# Changing a nanobody against a DUF4358 domain-containing protein

Target, a bacterial DUF4358 domain-containing protein: MVLPDEFISNYYGVDVSTLDEYVFSMSETAVSAETIAILKSKDSGSTDALAASLQTVIDQKRSEMENYLPDQFQIVDKSSVHVEGNYVYLVISEHADSISQIILDGIR

Starting nanobody: QVQLQESGGGLVQAGGSLRLSCAASGRTDGIFAVGWFRQAPGKEREFVATIIWIIDFTYYTDSVKGRFTISRDNAKNTVYLQMNSLKPDDTAVYYCAAVGRKFYFGTSSEDYDYWGQGTQVTVSS

Computed backbone of the complex, before any changes:
């Protein structure tokens, strides 16, 4: 589901007022870690803070899945936050490599 | 749930332009991305372009990059494909497709949940 702005800001600490465009989508089920977040910052000085906020997503998903859902834990454990120009993005998916490459190619 | 209707296909001379439209209806609030695919006679369906519904993020296959532009009008629930500098090799049935379950977008037809019926584009030499 696409997350509402207040949830993104309050739960993950992403200040949406610093973004030109953004989508933040997560699975509705507790048994799936699947996530796509693409954040375009207005200012390159904010990208470190945005990356730290998206790392919190990974850390929370890792903690939730570690001893309960080994397949989901593996896709979370392979995940990383990407910064490219003013974009900060995260893909947690069994298809993460291909999706991340499409995002990188589309930024250019 | 989501219905897609393509329009704007036709016959055009090489070097010409066409604009395809994809009108979405039904439960459109769940659409994550809309893409265009095409299928030439005797070939498999291939990816052309995609756009994320709520942000202006676009991605194109190499053979159309610089010639085709995908865009959206969310007030009309419509995605457009502006096709310029058309070549005979662009001749195909063009399909609109939508992603409704948020965790896939990409260049494979399996990534798309909803499909239109197609519109024929024919480019004469």
């Amino acid at each position: 589901m696409v997350l509402p702005d207040e949830f993104i800001s309050n739960y993950y600490g992403v200040d949406v007022s610093t973004l030109d465009e953004y989508v933040f989508s997560m699975s509705e089920t507790a048994v799936s870690a699947e996530t796509i977040a693409i954040l375009k910052s207005k200012d390159s000085g904010s990208t470190d803070a945005l990356a730290a906020s998206l790392q919190t997503v990974i850390d929370q998903k890792r903690s939730e899945m570690e001893n309960y859902l080994p397949d989901q834990f593996q896709i979370v454990d392979k995940s990383s936050v990407h910064v490219e120009g003013n974009y900060v993005y995260l893909v947690i998916s069994e298809h993460a490599d291909s999706i991340s490459q499409i995002i990188l190619d589309g930024i250019r | 749930q989501v219905q897609l209707q393509e329009s704007g296909g036709g016959l055009v001379q090489a070097g010409g332009s066409l604009r395809l439209s994809c009108a979405a209806s039904g439960r459109t609030d769940g659409i994550f991305a809309v893409g265009w695919f095409r299928q030439a006679p005797g070939k498999e369906r291939e990816f052309v372009a995609t756009i994320i519904w709520i942000i202006d993020f676009t991605y194109y296959t190499d053979s159309v990059k610089g010639r085709f532009t995908i865009s959206r009008d969310n007030a009309k629930n419509t995605v457009y494909l502006q096709m310029n500098s058309l070549k005979p090799d662009d001749t195909a049935v063009y399909y609109c497709a939508a992603v409704g379950r948020k965790f896939y977008f990409g260049t494979s037809s399996e990534d798309y949940d909803y499909w239109g019926q197609g519109t024929q584009v024919t480019v004469s030499s």

However plausible they seem, all structures and binding effects here are computed, not measured.

## Trial 1: D to T at position 56, F to E at position 103

Problem: The binder's D56, in CDR2, makes a backbone hydrogen bond with target E21, although both are negatively charged. Its F103, in CDR3, lies against target S25, M26, S27, E34 and T35. Is the variant stronger or weaker than the starting design?

Solution: Much stronger, by prediction, so it becomes the current lead. T56 keeps the backbone bond and adds another hydrogen bond to E21. E103 retains the old neighbors and hydrogen-bonds to target S25 and the M1 backbone. Relieved repulsion and new polar bonds may both help, but neither change is tested alone.

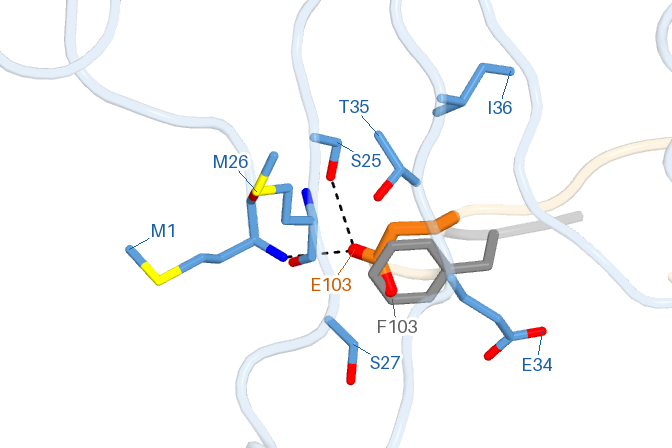
F (gray) to E (orange) at position 103, with target residues including M1, S25 and E34 in blue. Dashes in these pictures mark polar contacts in a single prediction; the text follows the consensus of the predictions, so the two can differ.

## Trial 2: T to S at position 58, F to P at position 105

Problem: In CDR2, T58 grazes target G106; in CDR3, F105 rests on target I36, I99, I102 and I103. Is binding preserved?

Solution: No, predicted binding falls far below the current lead's. The variant cannot be placed reliably, and either change could be responsible.

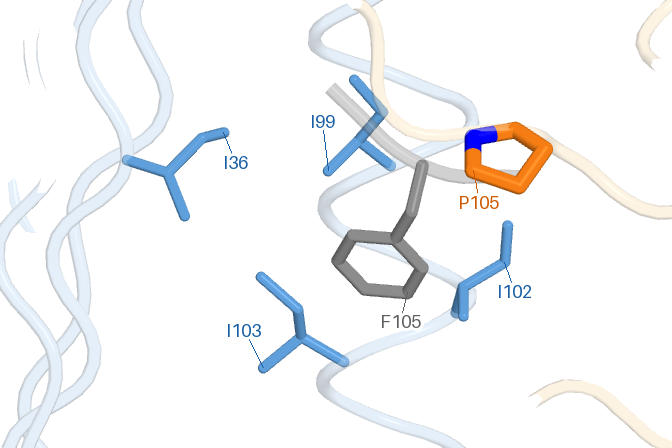
F to P at position 105, beside target I36, I99, I102 and I103.

## Trial 3: T to S at position 58

Problem: The binder's T58 only brushes target G106. Is serine alone worth trying?

Solution: Probably not; binding is predicted to fall steeply. No dependable complex emerges. So light a contact hardly explains this, though threonine's branched side chain may steady the local backbone.

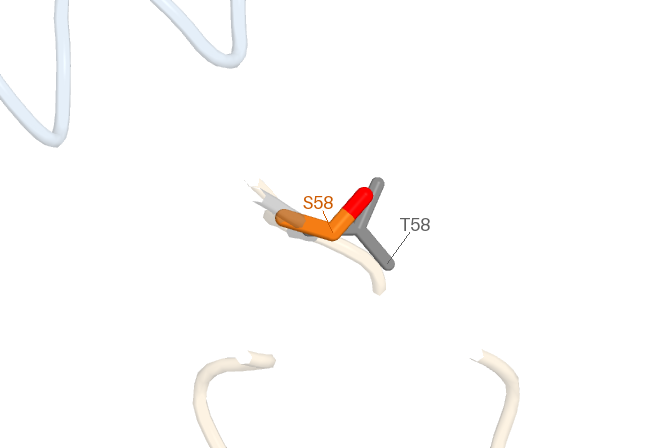
T to S at position 58, with no target residue close enough to draw.

## Trial 4: I to M at position 55, F to Y at position 105

Problem: I55, in CDR2, contacts target E21, Y22, V23 and I38, while the binder's F105 covers the target's isoleucine patch. Does this pair improve, impair or maintain binding?

Solution: It likely impairs it, with a large computed loss. The binding geometry becomes uncertain. Methionine's flexibility or a tyrosine hydroxyl among nonpolar residues could be costly.

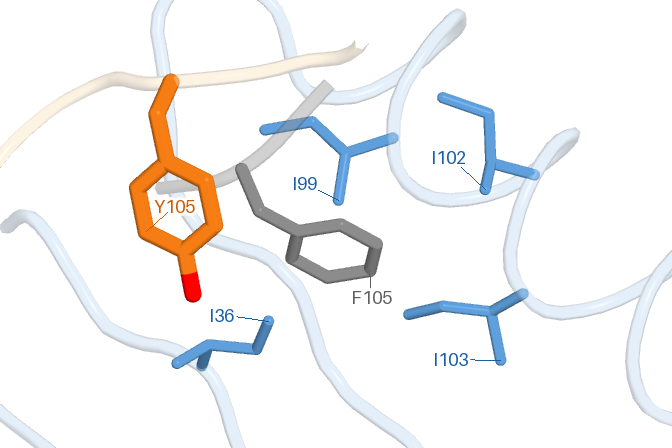
F to Y at position 105, overlaid on the earlier pose beside target I36, I99, I102 and I103.

## Trial 5: Y to V at position 59

Problem: Y59, in CDR2, leans on the target's helical I102 and D105. What does valine do to affinity?

Solution: Predicted affinity decreases sharply. The variant finds no convincing placement, perhaps because valine is too short to reach the helix.

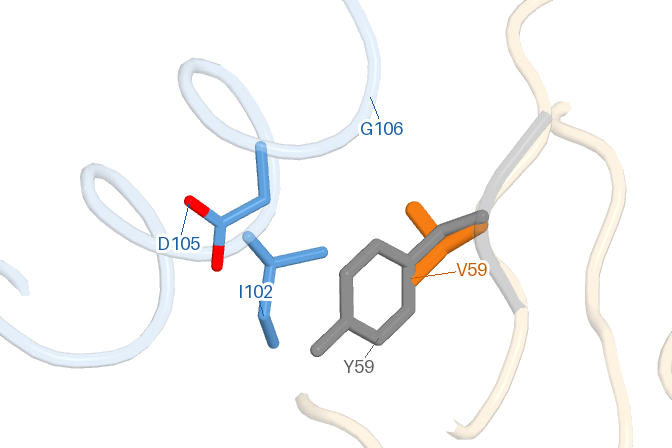
Y to V at position 59, overlaid on the earlier pose beside target I102, D105 and G106.

## Trial 6: I to L at position 52, F to P at position 105

Problem: I52, in CDR2, skims target I38, and the binder's F105 sits on the isoleucine patch. Is the variant stronger or weaker than the current lead?

Solution: Far weaker, as modelled. Its contacts cannot be trusted. Losing the aromatic ring seems a likelier cause than the conservative leucine, but this trial cannot separate them.

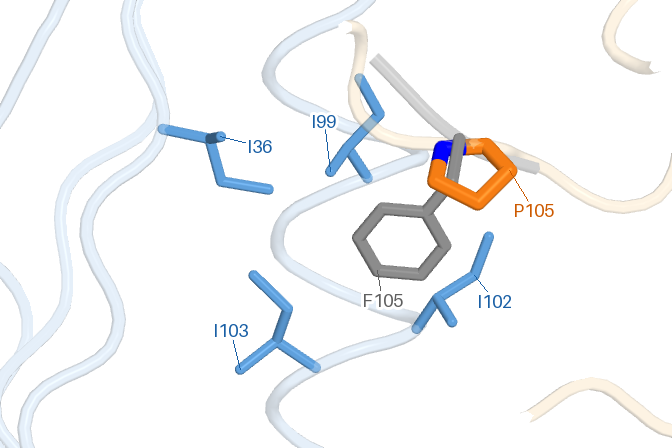
F to P at position 105, overlaid on the earlier pose near target I36, I99, I102 and I103.

## Trial 7: F to P at position 105

Problem: Only the binder's F105 changes, giving up its ring against target I36, I99, I102 and I103. Is binding preserved?

Solution: No, predicted binding is greatly reduced. Proline alone leaves the complex unresolved, probably by removing hydrophobic surface and constraining CDR3. The trial 1 design remains the current lead.

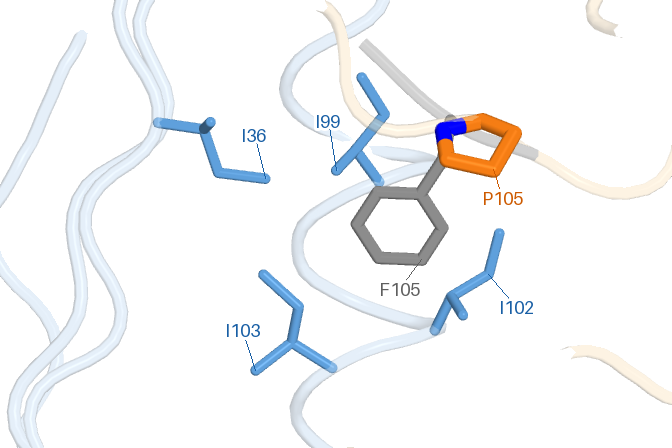
F to P at position 105, superimposed on the earlier pose with target I36, I99, I102 and I103.

## Trial 8: A to S at position 33

Problem: A33, in CDR1, makes no lasting target contact. Is serine worth trying?

Solution: Probably, yes. A gain is predicted, and S33 joins the current lead. It makes no consistent contact either, but binder F32 now meets target S25, and binder F57 reaches target I38 and Y87. Meanwhile, binder T56 loses its extra bond and packing with target E21, and binder E103 its packing with target S27. Serine may subtly reposition the loops.

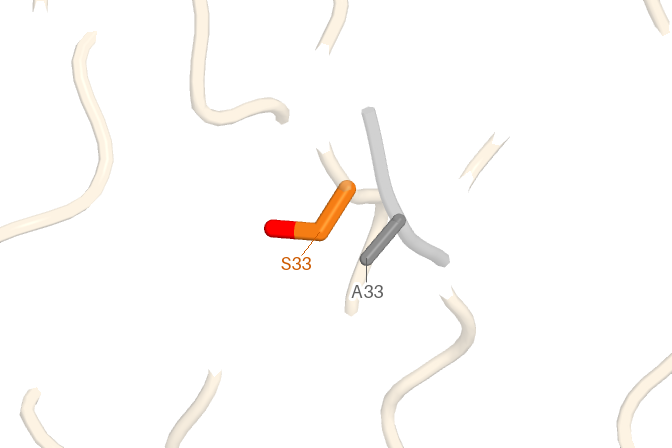
A to S at position 33, with no target residue near enough to show.

## Trial 9: G to K at position 100

Problem: G100, in CDR3, has no regular target partner. Does lysine improve, impair or maintain binding?

Solution: It is expected to impair binding severely. K100 finds no partner either. Binder T56 regains its lost contacts with target E21, while binder E103 nears the similarly charged target E34. These shifts explain little; the loop may need glycine's smallness or flexibility.

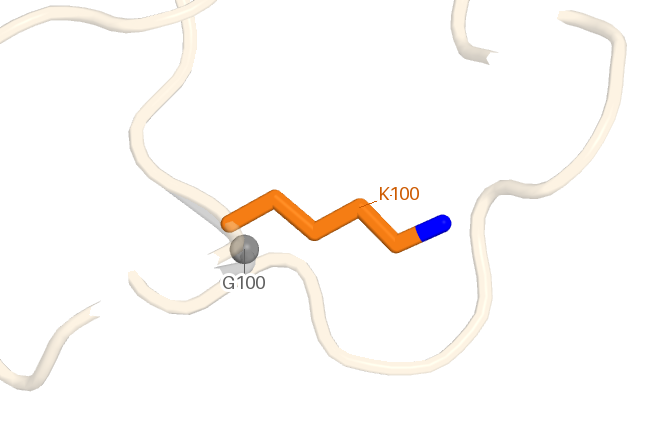
G to K at position 100, with no target residue within drawing range.

## Trial 10: F to L at position 32, I to V at position 55

Problem: F32, in CDR1, presses against target S25 and I36; binder I55 meets target E21, Y22, V23 and I38. How does shrinking both affect affinity?

Solution: Computed affinity decreases greatly. L32 only grazes target V23, S25 and I36, and V55 loses I38. Binder F105 gains target I36 and I99, apparently too little to offset the looser fit.

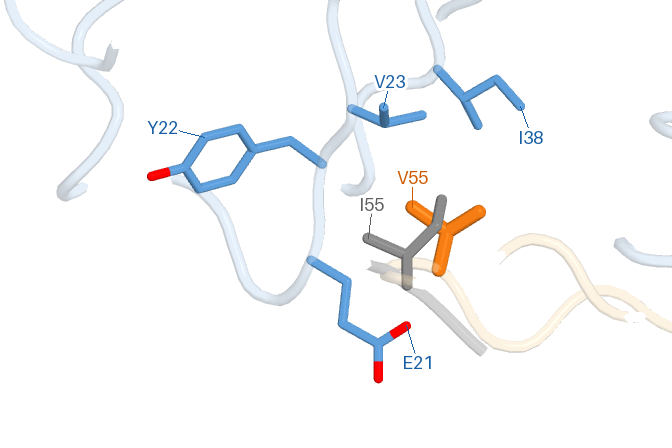
I to V at position 55, beside target E21, Y22, V23 and I38.

## Trial 11: V to D at position 99

Problem: The binder's V99, in CDR3, has no stable target contact. Is the aspartate variant stronger or weaker than the current lead?

Solution: Much weaker, by prediction. D99 gains no partner. Binder E103 picks up packing with target M1 but loses its S25 bond and E34 packing, and binder F57 leaves target Y87. A charge at the base of CDR3 may distort the loop.

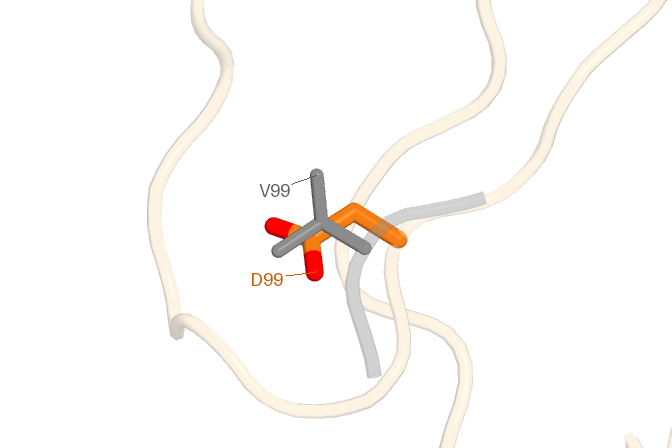
V to D at position 99, with no target residue close enough to appear.

## Trial 12: F to T at position 32

Problem: The binder's F32 rests against target S25 and I36. Is binding preserved with threonine?

Solution: No, modelled binding drops heavily. No credible arrangement emerges, suggesting that a small polar residue cannot replace the ring.

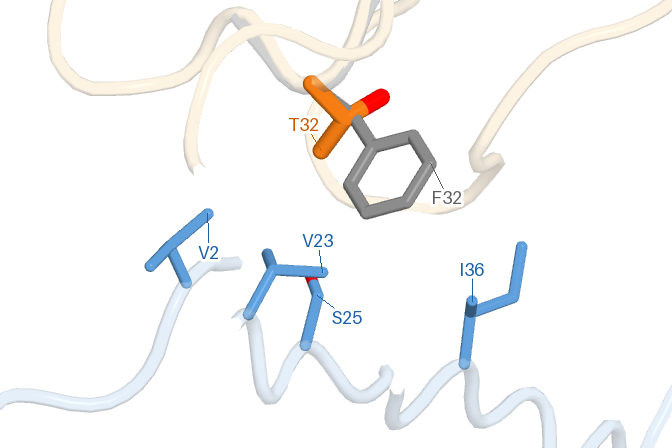
F to T at position 32, overlaid on the earlier pose beside target V2, V23, S25 and I36.

## Trial 13: I to W at position 31, Y to I at position 104

Problem: I31, in CDR1, lacks a consistent partner; Y104, in CDR3, contacts target H95 and I99. Is this pair worth trying?

Solution: Probably not; a large loss is predicted. W31 brushes target V2, I104 keeps both partners, and among other shifts binder F57 loses target I38. Either tryptophan's bulk or the missing tyrosine ring could be responsible.

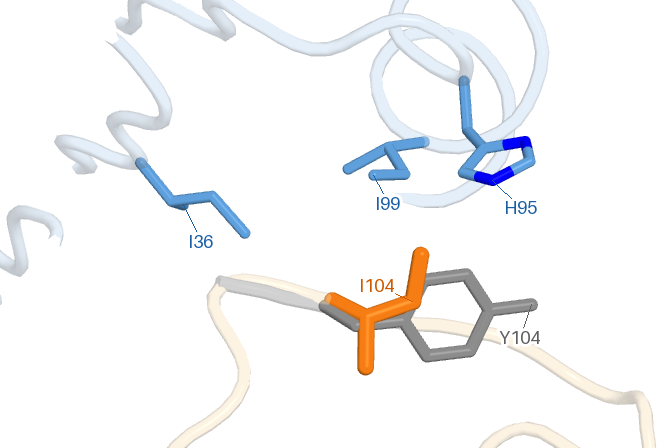
Y to I at position 104, beside target I36, H95 and I99.

## Trial 14: F to W at position 57

Problem: F57, in CDR2, nestles among target I38, Y87, I103, G106 and I107. Does tryptophan improve, impair or maintain binding?

Solution: It is predicted to impair it, leaving the trial 8 design as the current lead. W57 keeps the same neighbors and binder D111 hydrogen-bonds to target H95, but binder F105 loses target I103. The larger ring may nudge the interface out of register.

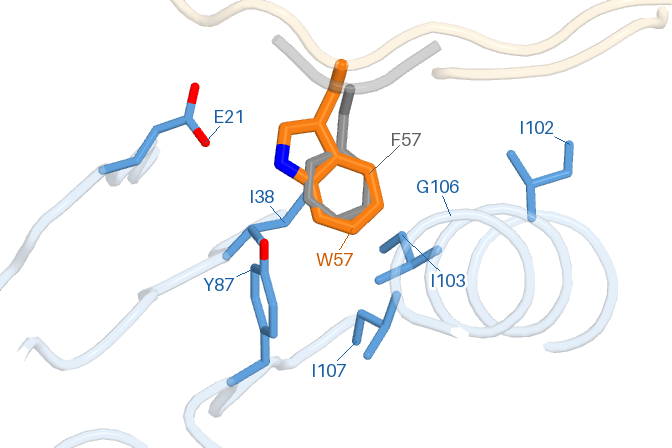
F to W at position 57, among target residues including I38, Y87, I103 and I107.

## Trial 15: I to S at position 54, F to W at position 105

Problem: I54, in CDR2, touches target V2 and V23; binder F105 touches target I102 and I103. What happens to affinity?

Solution: Predicted affinity decreases steeply. The binder's placement is unreliable. Serine may sacrifice hydrophobic contact, tryptophan may crowd the helix, or both.

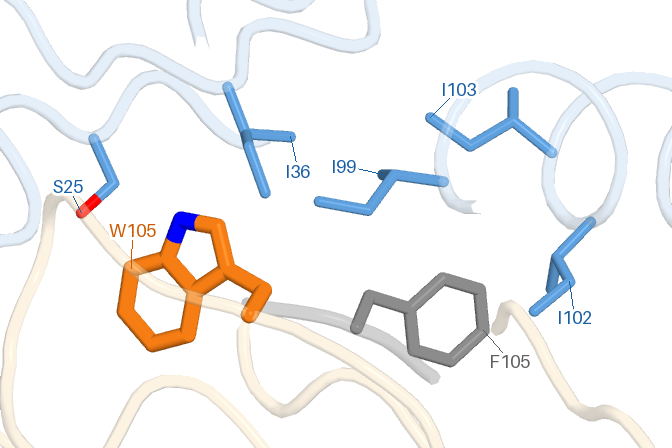
F to W at position 105, overlaid on the earlier pose near target I36, I99, I102 and I103.

## Trial 16: I to L at position 52, F to I at position 57

Problem: Binder I52 lightly touches target V23 and I38; binder F57 contacts target I38, Y87, I103, G106 and I107. Is the variant stronger or weaker than the current lead?

Solution: Stronger, by prediction, and both changes are kept. L52 skims I38, while I57 retains I38, I103 and G106. Binder E103 stops packing against target E34, though their like charges lie close. The contacts do not explain the gain; the new pair may simply fit with less strain.

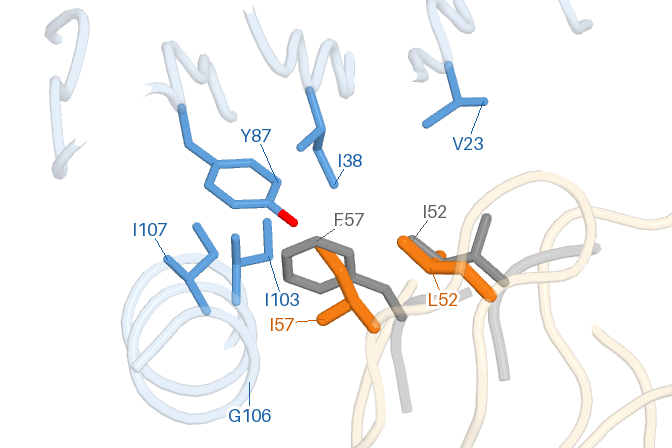
I to L at position 52 and F to I at position 57, near target V23, I38, I103 and G106.

## What this target wants

The best design, predicted to bind far better than the start, carries S33, L52, T56, I57 and E103: QVQLQESGGGLVQAGGSLRLSCAASGRTDGIFSVGWFRQAPGKEREFVATILWIITITYYTDSVKGRFTISRDNAKNTVYLQMNSLKPDDTAVYYCAAVGRKEYFGTSSEDYDYWGQGTQVTVSS

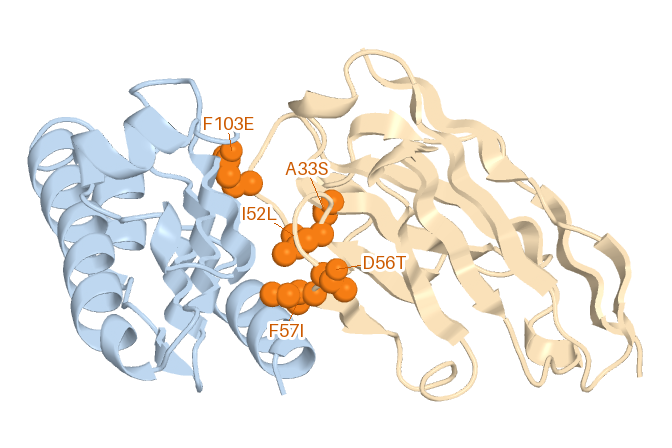
The final complex, with the target pale blue, the binder pale orange and changed side chains as orange spheres.

The predictions favor a largely hydrophobic binder face. F32, I54 and I55 cover the target's strands, I57 spans strand and helix, and the aromatic Y59, Y104 and F105 lie along the target's stretch from H95 to D105. Binder positions 32 and 59 appear to need their rings, and phenylalanine fares best at 105.

At the polar edges, the predictions favor uncharged T56 beside target E21, together with E103 hydrogen-bonding to target S25 and the M1 and S27 backbones. Like L52 and I57, these are supported only as a pair.

In the binder, the predictions argue against proline at 105, tryptophan at 57 and the charged residues tried at 99 and 100. They also favor S33 and T58, a reminder that residues with little or no target contact can still matter.